# A nanobody against a DUF2262 protein, step by step

The target is a DUF2262 domain-containing protein from an unclassified Deinococcus.

Target sequence, possibly one domain of the protein: MNEEVITHPVLGTLVKDGKFPWWVGQVYFGGAAVELLVKTQREMNQLALEKVASFIKGLPEKEIQYRCQVAYDIRVRDGDTVALKEIRDVDQYMERMALNFIGFNDDGSFQLGYDDGGLFAGHLMNGYFTASGELVESEIAG

Starting nanobody, numbered sequentially rather than by an antibody scheme: QVQLVESGGGLVQPGRSLRLSCAASGYSLRLLRRAWYRQAPGKQRELVASINRNGSTKYADSVKGRFTISRDNGKNTVYLQMNSLKPEDTAVYYCNVAYLSYWGQGTQVTVSS

All structures and binding changes described here are computational predictions, not experimental observations.

## Step 1: Ser101→Phe

Ser101→Phe, in the nanobody's CDR3, is predicted to diminish binding sharply. The serine only grazes target Tyr128 and Glu139, and with phenylalanine the complex cannot be modelled reliably. There may be too little room for a ring, though the contacts do not establish this. The starting design remains the parent sequence, on which the next mutation is made.

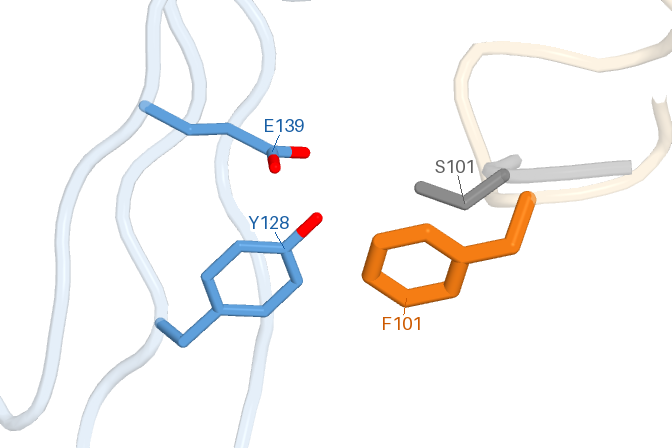
Ser101→Phe laid onto the parent's pose near target Tyr128 and Glu139, with the old side chain gray, the new one orange and target residues blue. Dashes in these pictures mark polar contacts in a single prediction; the text counts only contacts that most of the models share.

## Step 2: Ser28→Asp

In CDR1, Ser28→Asp is also predicted to diminish binding greatly. The serine hydrogen-bonds to target Asp17 and Trp22, and its backbone bonds to Asp17 as well. The variant has no dependable placement, plausibly because aspartate replaces a hydrogen-bond donor with a negative charge beside the acidic Asp17. Serine stays.

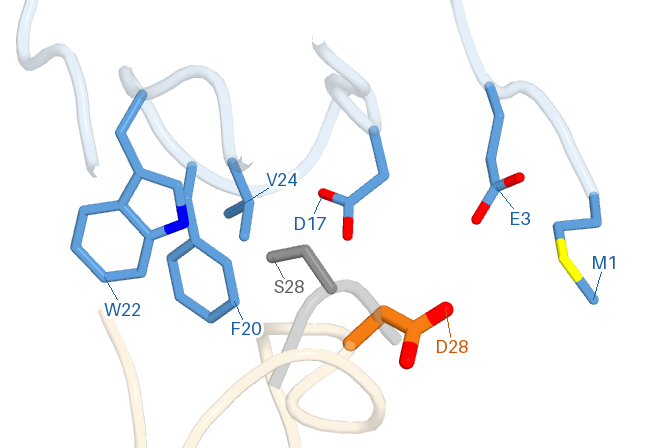
Ser28→Asp laid onto the parent's pose, near target Asp17, Trp22 and Val24.

## Step 3: Ser28→Thr

Ser28→Thr is predicted to boost binding substantially. Threonine keeps serine's hydrogen bonds and adds close contact with target Val15, Asp17 and Val24, while the nanobody's Tyr27 also comes to rest against Val15. The likely reason is that threonine offers both a hydroxyl for the polar partners and a methyl group for the valines. This variant becomes the parent sequence.

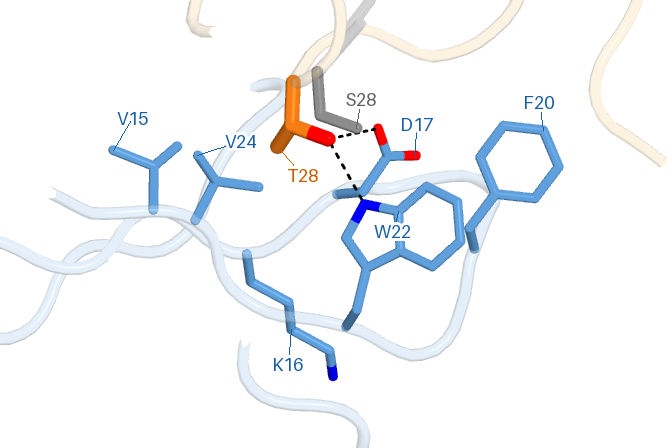
Ser28→Thr among target Val15, Asp17, Trp22 and Val24.

## Step 4: Arg33→Gln

A predicted boost in binding follows Arg33→Gln in CDR1. Both residues hydrogen-bond to target Glu35 through their backbone, so the contacts do not explain the gain. Although Glu35 is acidic, the arginine forms no salt bridge with it to lose. Gln33 is carried forward.

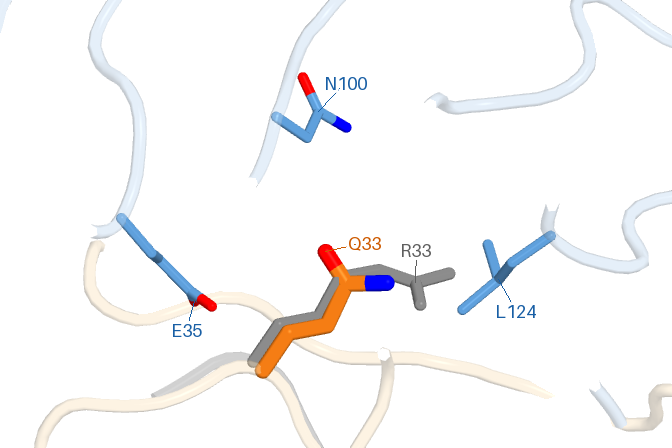
Arg33→Gln near target Glu35, Asn100 and Leu124.

## Step 5: Leu29→Tyr

Leu29→Tyr, in CDR1, is predicted to diminish binding severely. In the current parent sequence, the leucine only brushes target Asp17 and Trp22, and the tyrosine variant finds no convincing fit. A larger ring might disturb the loop that positions neighbouring Thr28. Leucine is retained.

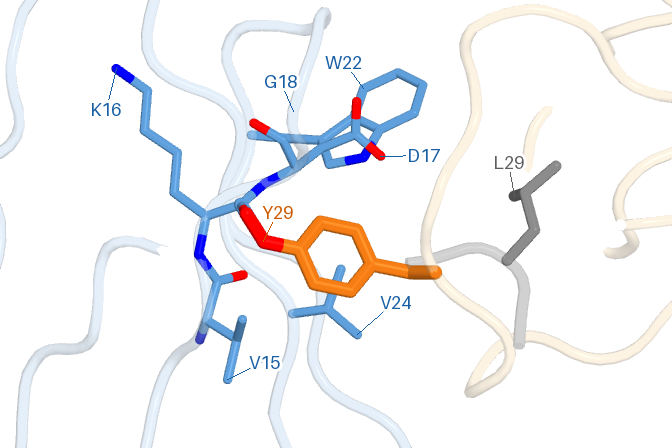
Leu29→Tyr near target Val15, Asp17 and Trp22.

## Step 6: Tyr27→Phe and Ala98→Ile

Together, Tyr27→Phe in CDR1 and Ala98→Ile in CDR3 are predicted to diminish binding greatly. Tyr27 lies against target Glu3 and Val15, hydrogen-bonds to Glu3 and makes a backbone bond to Asp17. Phenylalanine, lacking the hydroxyl, merely rests against Asp17.

Ile98 presses on target Leu124, which alanine hardly reaches, but the nanobody's Leu32 loses contact with target Glu35 and its Tyr37 with target His123. Either mutation could be responsible, and neither is kept.

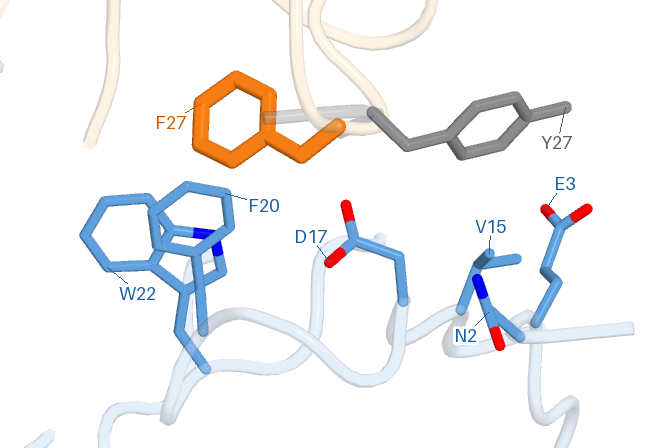
Tyr27→Phe near target Glu3, Val15 and Asp17.

## Step 7: Tyr27→Trp and Tyr99→Asp

Pairing Tyr27→Trp with Tyr99→Asp in CDR3 is predicted to diminish binding drastically. Tyr99 lies against target Asn100, Phe101, Gly113, Tyr114 and Leu124. It also hydrogen-bonds to Asn100 and the backbone of Asp115, while its own backbone bonds to Gln111.

The variant cannot be placed with any certainty. A short, charged aspartate seems a poor match for this partly nonpolar site, but Trp27 may contribute too. The parent sequence is unchanged.

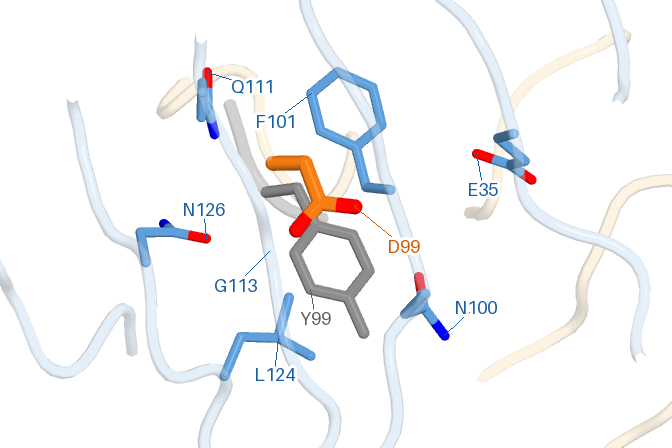
Tyr99→Asp near target Asn100, Phe101, Gln111 and Leu124.

## Step 8: Tyr99→Ala

On its own, Tyr99→Ala is predicted to diminish binding heavily. Alanine keeps only the contact with target Phe101 and the backbone bond to Gln111. The effects spread through the nanobody: Leu100 shifts from target Phe101 to Trp22, Tyr102 leaves Trp22, and Tyr27 loses its bond to Glu3. The side chain at 99 therefore appears both to grip the target and to hold CDR3 in place. Tyrosine stays.

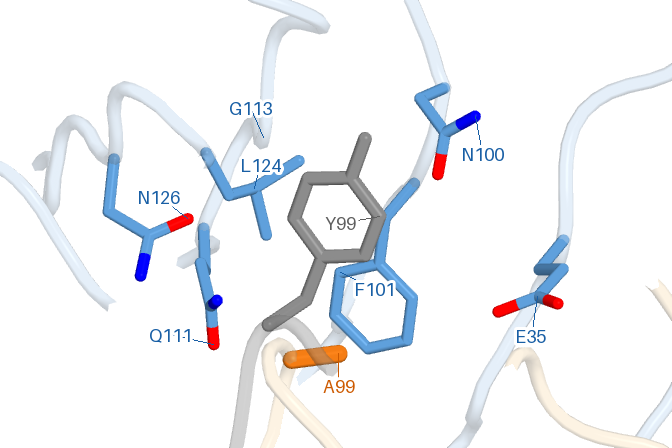
Tyr99→Ala near target Asn100, Phe101, Gly113 and Leu124.

## Step 9: Tyr27→Gly and Arg53→Ser

Tyr27→Gly, combined with Arg53→Ser in CDR2, is predicted to boost binding. Glycine gives up the tyrosine's contacts with target Glu3 and Val15 but preserves the backbone bond to Asp17. Position 53 stays marginal, with arginine skimming target Gly25 and Gln26, and serine skimming Gln26 and Glu35.

The contacts do not account for the gain, and neither mutation can be credited alone. The result does suggest that a ring at 27 is dispensable. Both mutations enter the parent sequence.

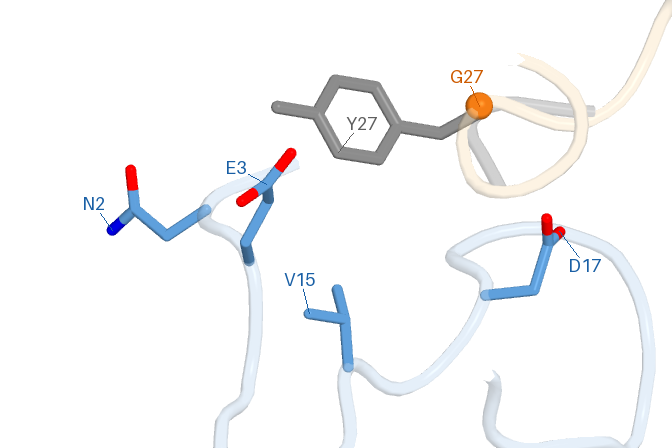
Tyr27→Gly near target Glu3, Val15 and Asp17.

## Step 10: Leu32→Tyr

Leu32→Tyr in CDR1 is predicted to diminish binding markedly. Leucine sits against target Val24 and Glu35. Tyrosine touches Val24 and Leu37 and reaches across to hydrogen-bond with Asp17 and Trp22. The nanobody's Ser53 also gains bonds to target Gln26 and Glu35, and its Tyr99 meets Glu35.

However, Gly27 loses its backbone bond to target Asp17, Thr28 leaves target Val15, and framework Val2 leaves target Trp22. The ring seems to intrude on the site CDR1 already uses, so its new contacts displace established ones. Leu32 remains.

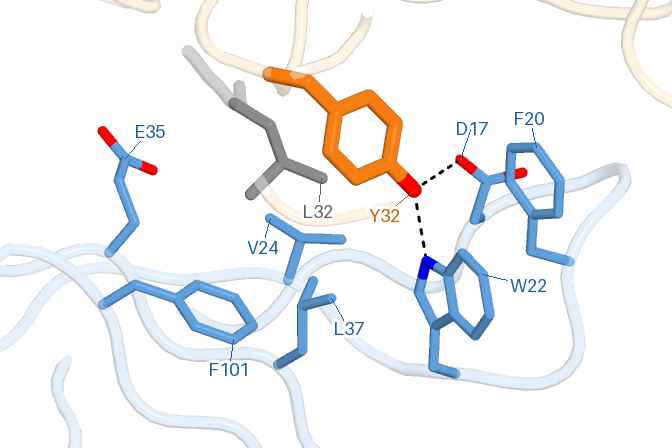
Leu32→Tyr among target Asp17, Trp22, Val24, Glu35 and Leu37.

## Step 11: Ala98→Lys

Predicted binding is greatly diminished by Ala98→Lys. Lysine leans on target Leu124 and the nanobody's Gln33 gains contact with target Glu35, but framework Tyr37 parts from target His123. That same loss accompanies Ile98 in step 6, suggesting that a larger residue here, charged or not, nudges the framework away. Alanine is kept.

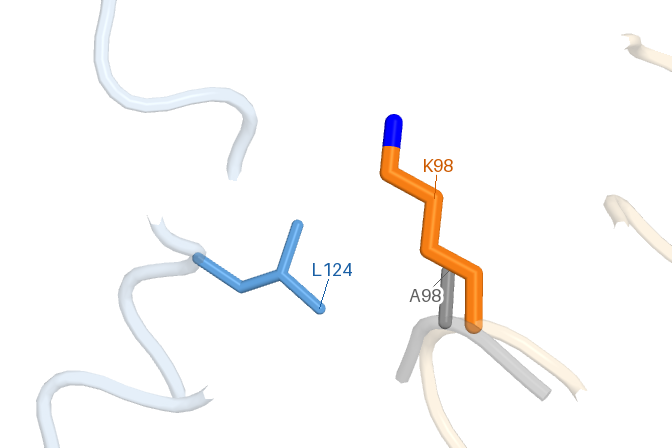
Ala98→Lys beside target Leu124.

## Step 12: Tyr99→Ile

Tyr99→Ile is predicted to diminish binding steeply. Isoleucine touches target Leu37 and Phe101 and keeps the backbone bond to Gln111, but loses tyrosine's other contacts. The nanobody's Leu100 and Tyr102 are disturbed as they are with Ala99, and framework Arg45 loses its backbone bond to target His123. Hydrophobicity alone is apparently insufficient without a ring's reach or a polar group. The mutation is dropped.

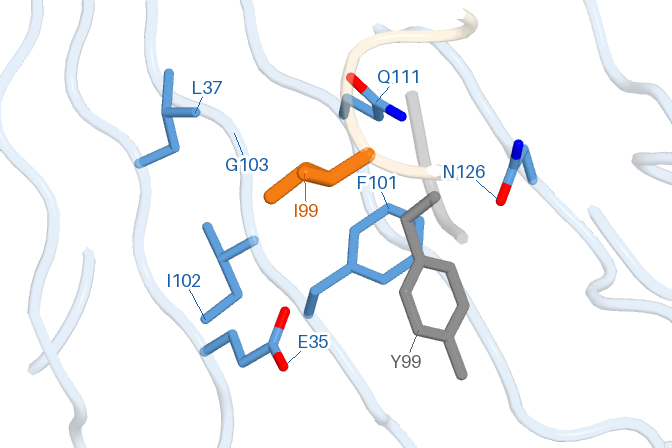
Tyr99→Ile near target Leu37, Phe101 and Gln111.

## Step 13: Thr28→His

With Thr28→His, binding is predicted to diminish considerably. Histidine only rests against target Asp17, losing threonine's hydrogen bonds and its contact with Val15 and Val24. Although histidine can form hydrogen bonds, its ring is probably too bulky to take the hydroxyl's place. Threonine stays.

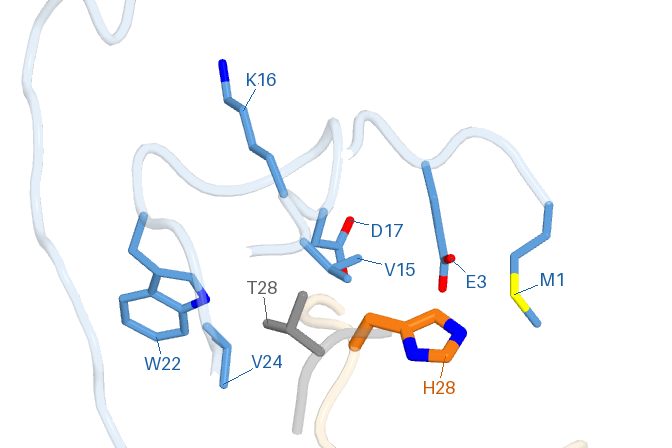
Thr28→His near target Val15, Asp17, Trp22 and Val24.

## Step 14: Thr28→Ala and Lys58→Asn

Thr28→Ala together with Lys58→Asn in CDR2 is predicted to diminish binding. Alanine keeps the backbone bond to target Asp17 and still touches Asp17 and Val24, but loses the hydroxyl's bonds and the Val15 contact. Lys58 forms salt bridges with target Asp115 and Asp116, whereas the shorter, neutral asparagine makes no lasting contact. Either loss could explain the decline, and the parent sequence keeps both original residues.

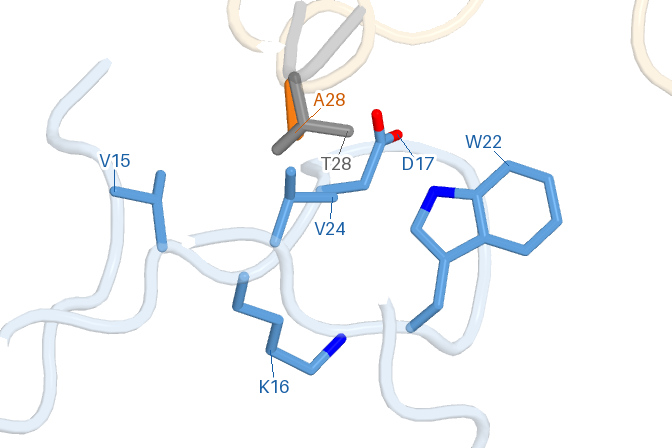
Thr28→Ala near target Val15, Asp17, Trp22 and Val24.

## Step 15: Tyr99→His

Tyr99→His is predicted to leave binding essentially unchanged. Histidine lies against the same target residues as tyrosine and keeps the bonds to Asn100 and Gln111, exchanging the bond to Asp115 for one to Asn126. The nanobody's Lys58 gains a bond to the backbone of target Gly122, while Arg45 loses its bond to target His123.

Set beside alanine and isoleucine, this suggests that the site suits a flat ring able to hydrogen-bond. With no clear gain, Tyr99 stays.

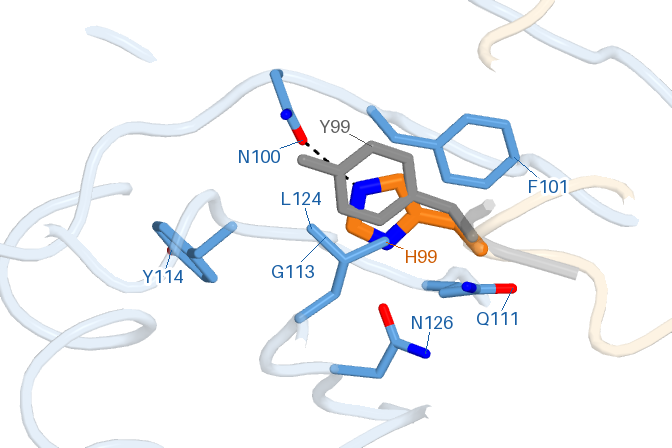
Tyr99→His among target Asn100, Phe101, Gly113, Leu124 and Asn126.

## Step 16: Asn54→Gln

Little change in binding is predicted for Asn54→Gln in CDR2. Asparagine just grazes target Gln26 and Ala33, and the longer glutamine settles against Ala33. This modest contact at the edge of the interface seems to add little, and Asn54 is retained.

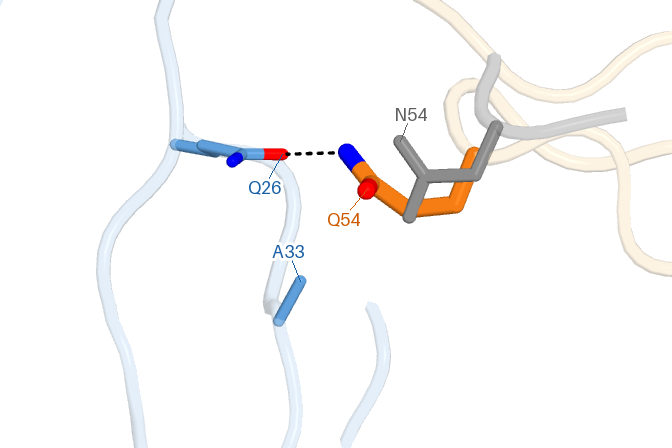
Asn54→Gln near target Gln26 and Ala33.

## Step 17: Leu29→Phe and Leu32→Ile

Leu29→Phe and Leu32→Ile, both in CDR1, are jointly predicted to diminish binding strongly. Phe29 engages the target more than leucine does, lying against Phe20 and Trp22 and bonding to Asp17 through its backbone. Ile32 loosens leucine's hold on target Val24 and Glu35.

As in step 10, the nanobody's Val2, Gly27 and Thr28 lose their respective contacts with target Trp22, Asp17 and Val15. CDR1 appears to shift, though the effects of the two mutations cannot be separated. Neither is adopted.

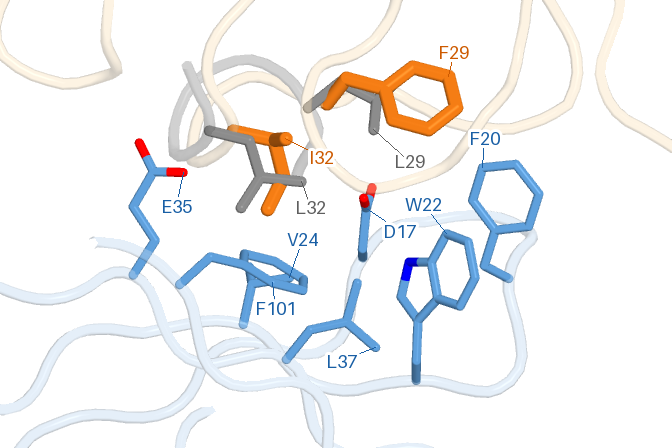
Leu29→Phe and Leu32→Ile near target Asp17, Phe20, Trp22, Val24 and Glu35.

## The final design

The best design is the parent sequence from step 9, carrying Tyr27→Gly, Ser28→Thr, Arg33→Gln and Arg53→Ser. Its interface is modelled with confidence, and its predicted binding is far stronger than that of the starting nanobody.

Final sequence: QVQLVESGGGLVQPGRSLRLSCAASGGTLRLLQRAWYRQAPGKQRELVASINSNGSTKYADSVKGRFTISRDNGKNTVYLQMNSLKPEDTAVYYCNVAYLSYWGQGTQVTVSS

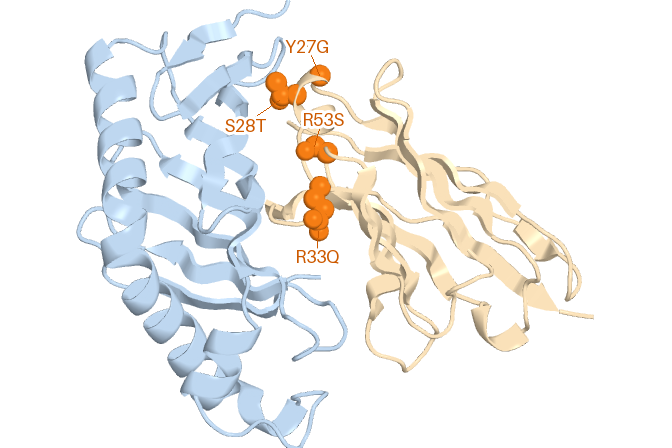
The final complex, with the target pale blue, the nanobody pale orange and the side chains that differ from the start shown as orange spheres.

## What this target wants from a binder

In CDR1, the predictions favor a small hydroxyl-bearing residue at 28, with threonine best among those tried. It bonds to target Asp17 and Trp22 while touching Val15 and Val24. The nanobody's Leu31 and Leu32 cover those valines, and its Arg30 pairs with target Glu3. Positions 27 and 33 bond through their backbones, and glycine and glutamine serve well there.

In CDR3, the predictions favor a hydrogen-bonding ring at 99, tyrosine or histidine, against target Asn100, Phe101, Gly113, Tyr114 and Leu124. Beside it, the nanobody's Leu100 meets target Leu37 and Phe101, and its Tyr102 meets Trp22.

Lys58 complements target Asp115 and Asp116, although its contribution is never isolated. The framework completes the modelled interface, with Val2 against target Phe20 and Trp22, and Tyr37, Arg45, Leu47 and Trp103 around target Gly122, His123 and Gly142.

The predictions argue against aspartate or histidine at 28, tyrosine at 29 or 32, enlarging Ala98, phenylalanine at 101, and small or aliphatic replacements at 99. Above all, they favor keeping CDR1 and CDR3 seated, since variants that gain contacts while dislodging these loops fare poorly.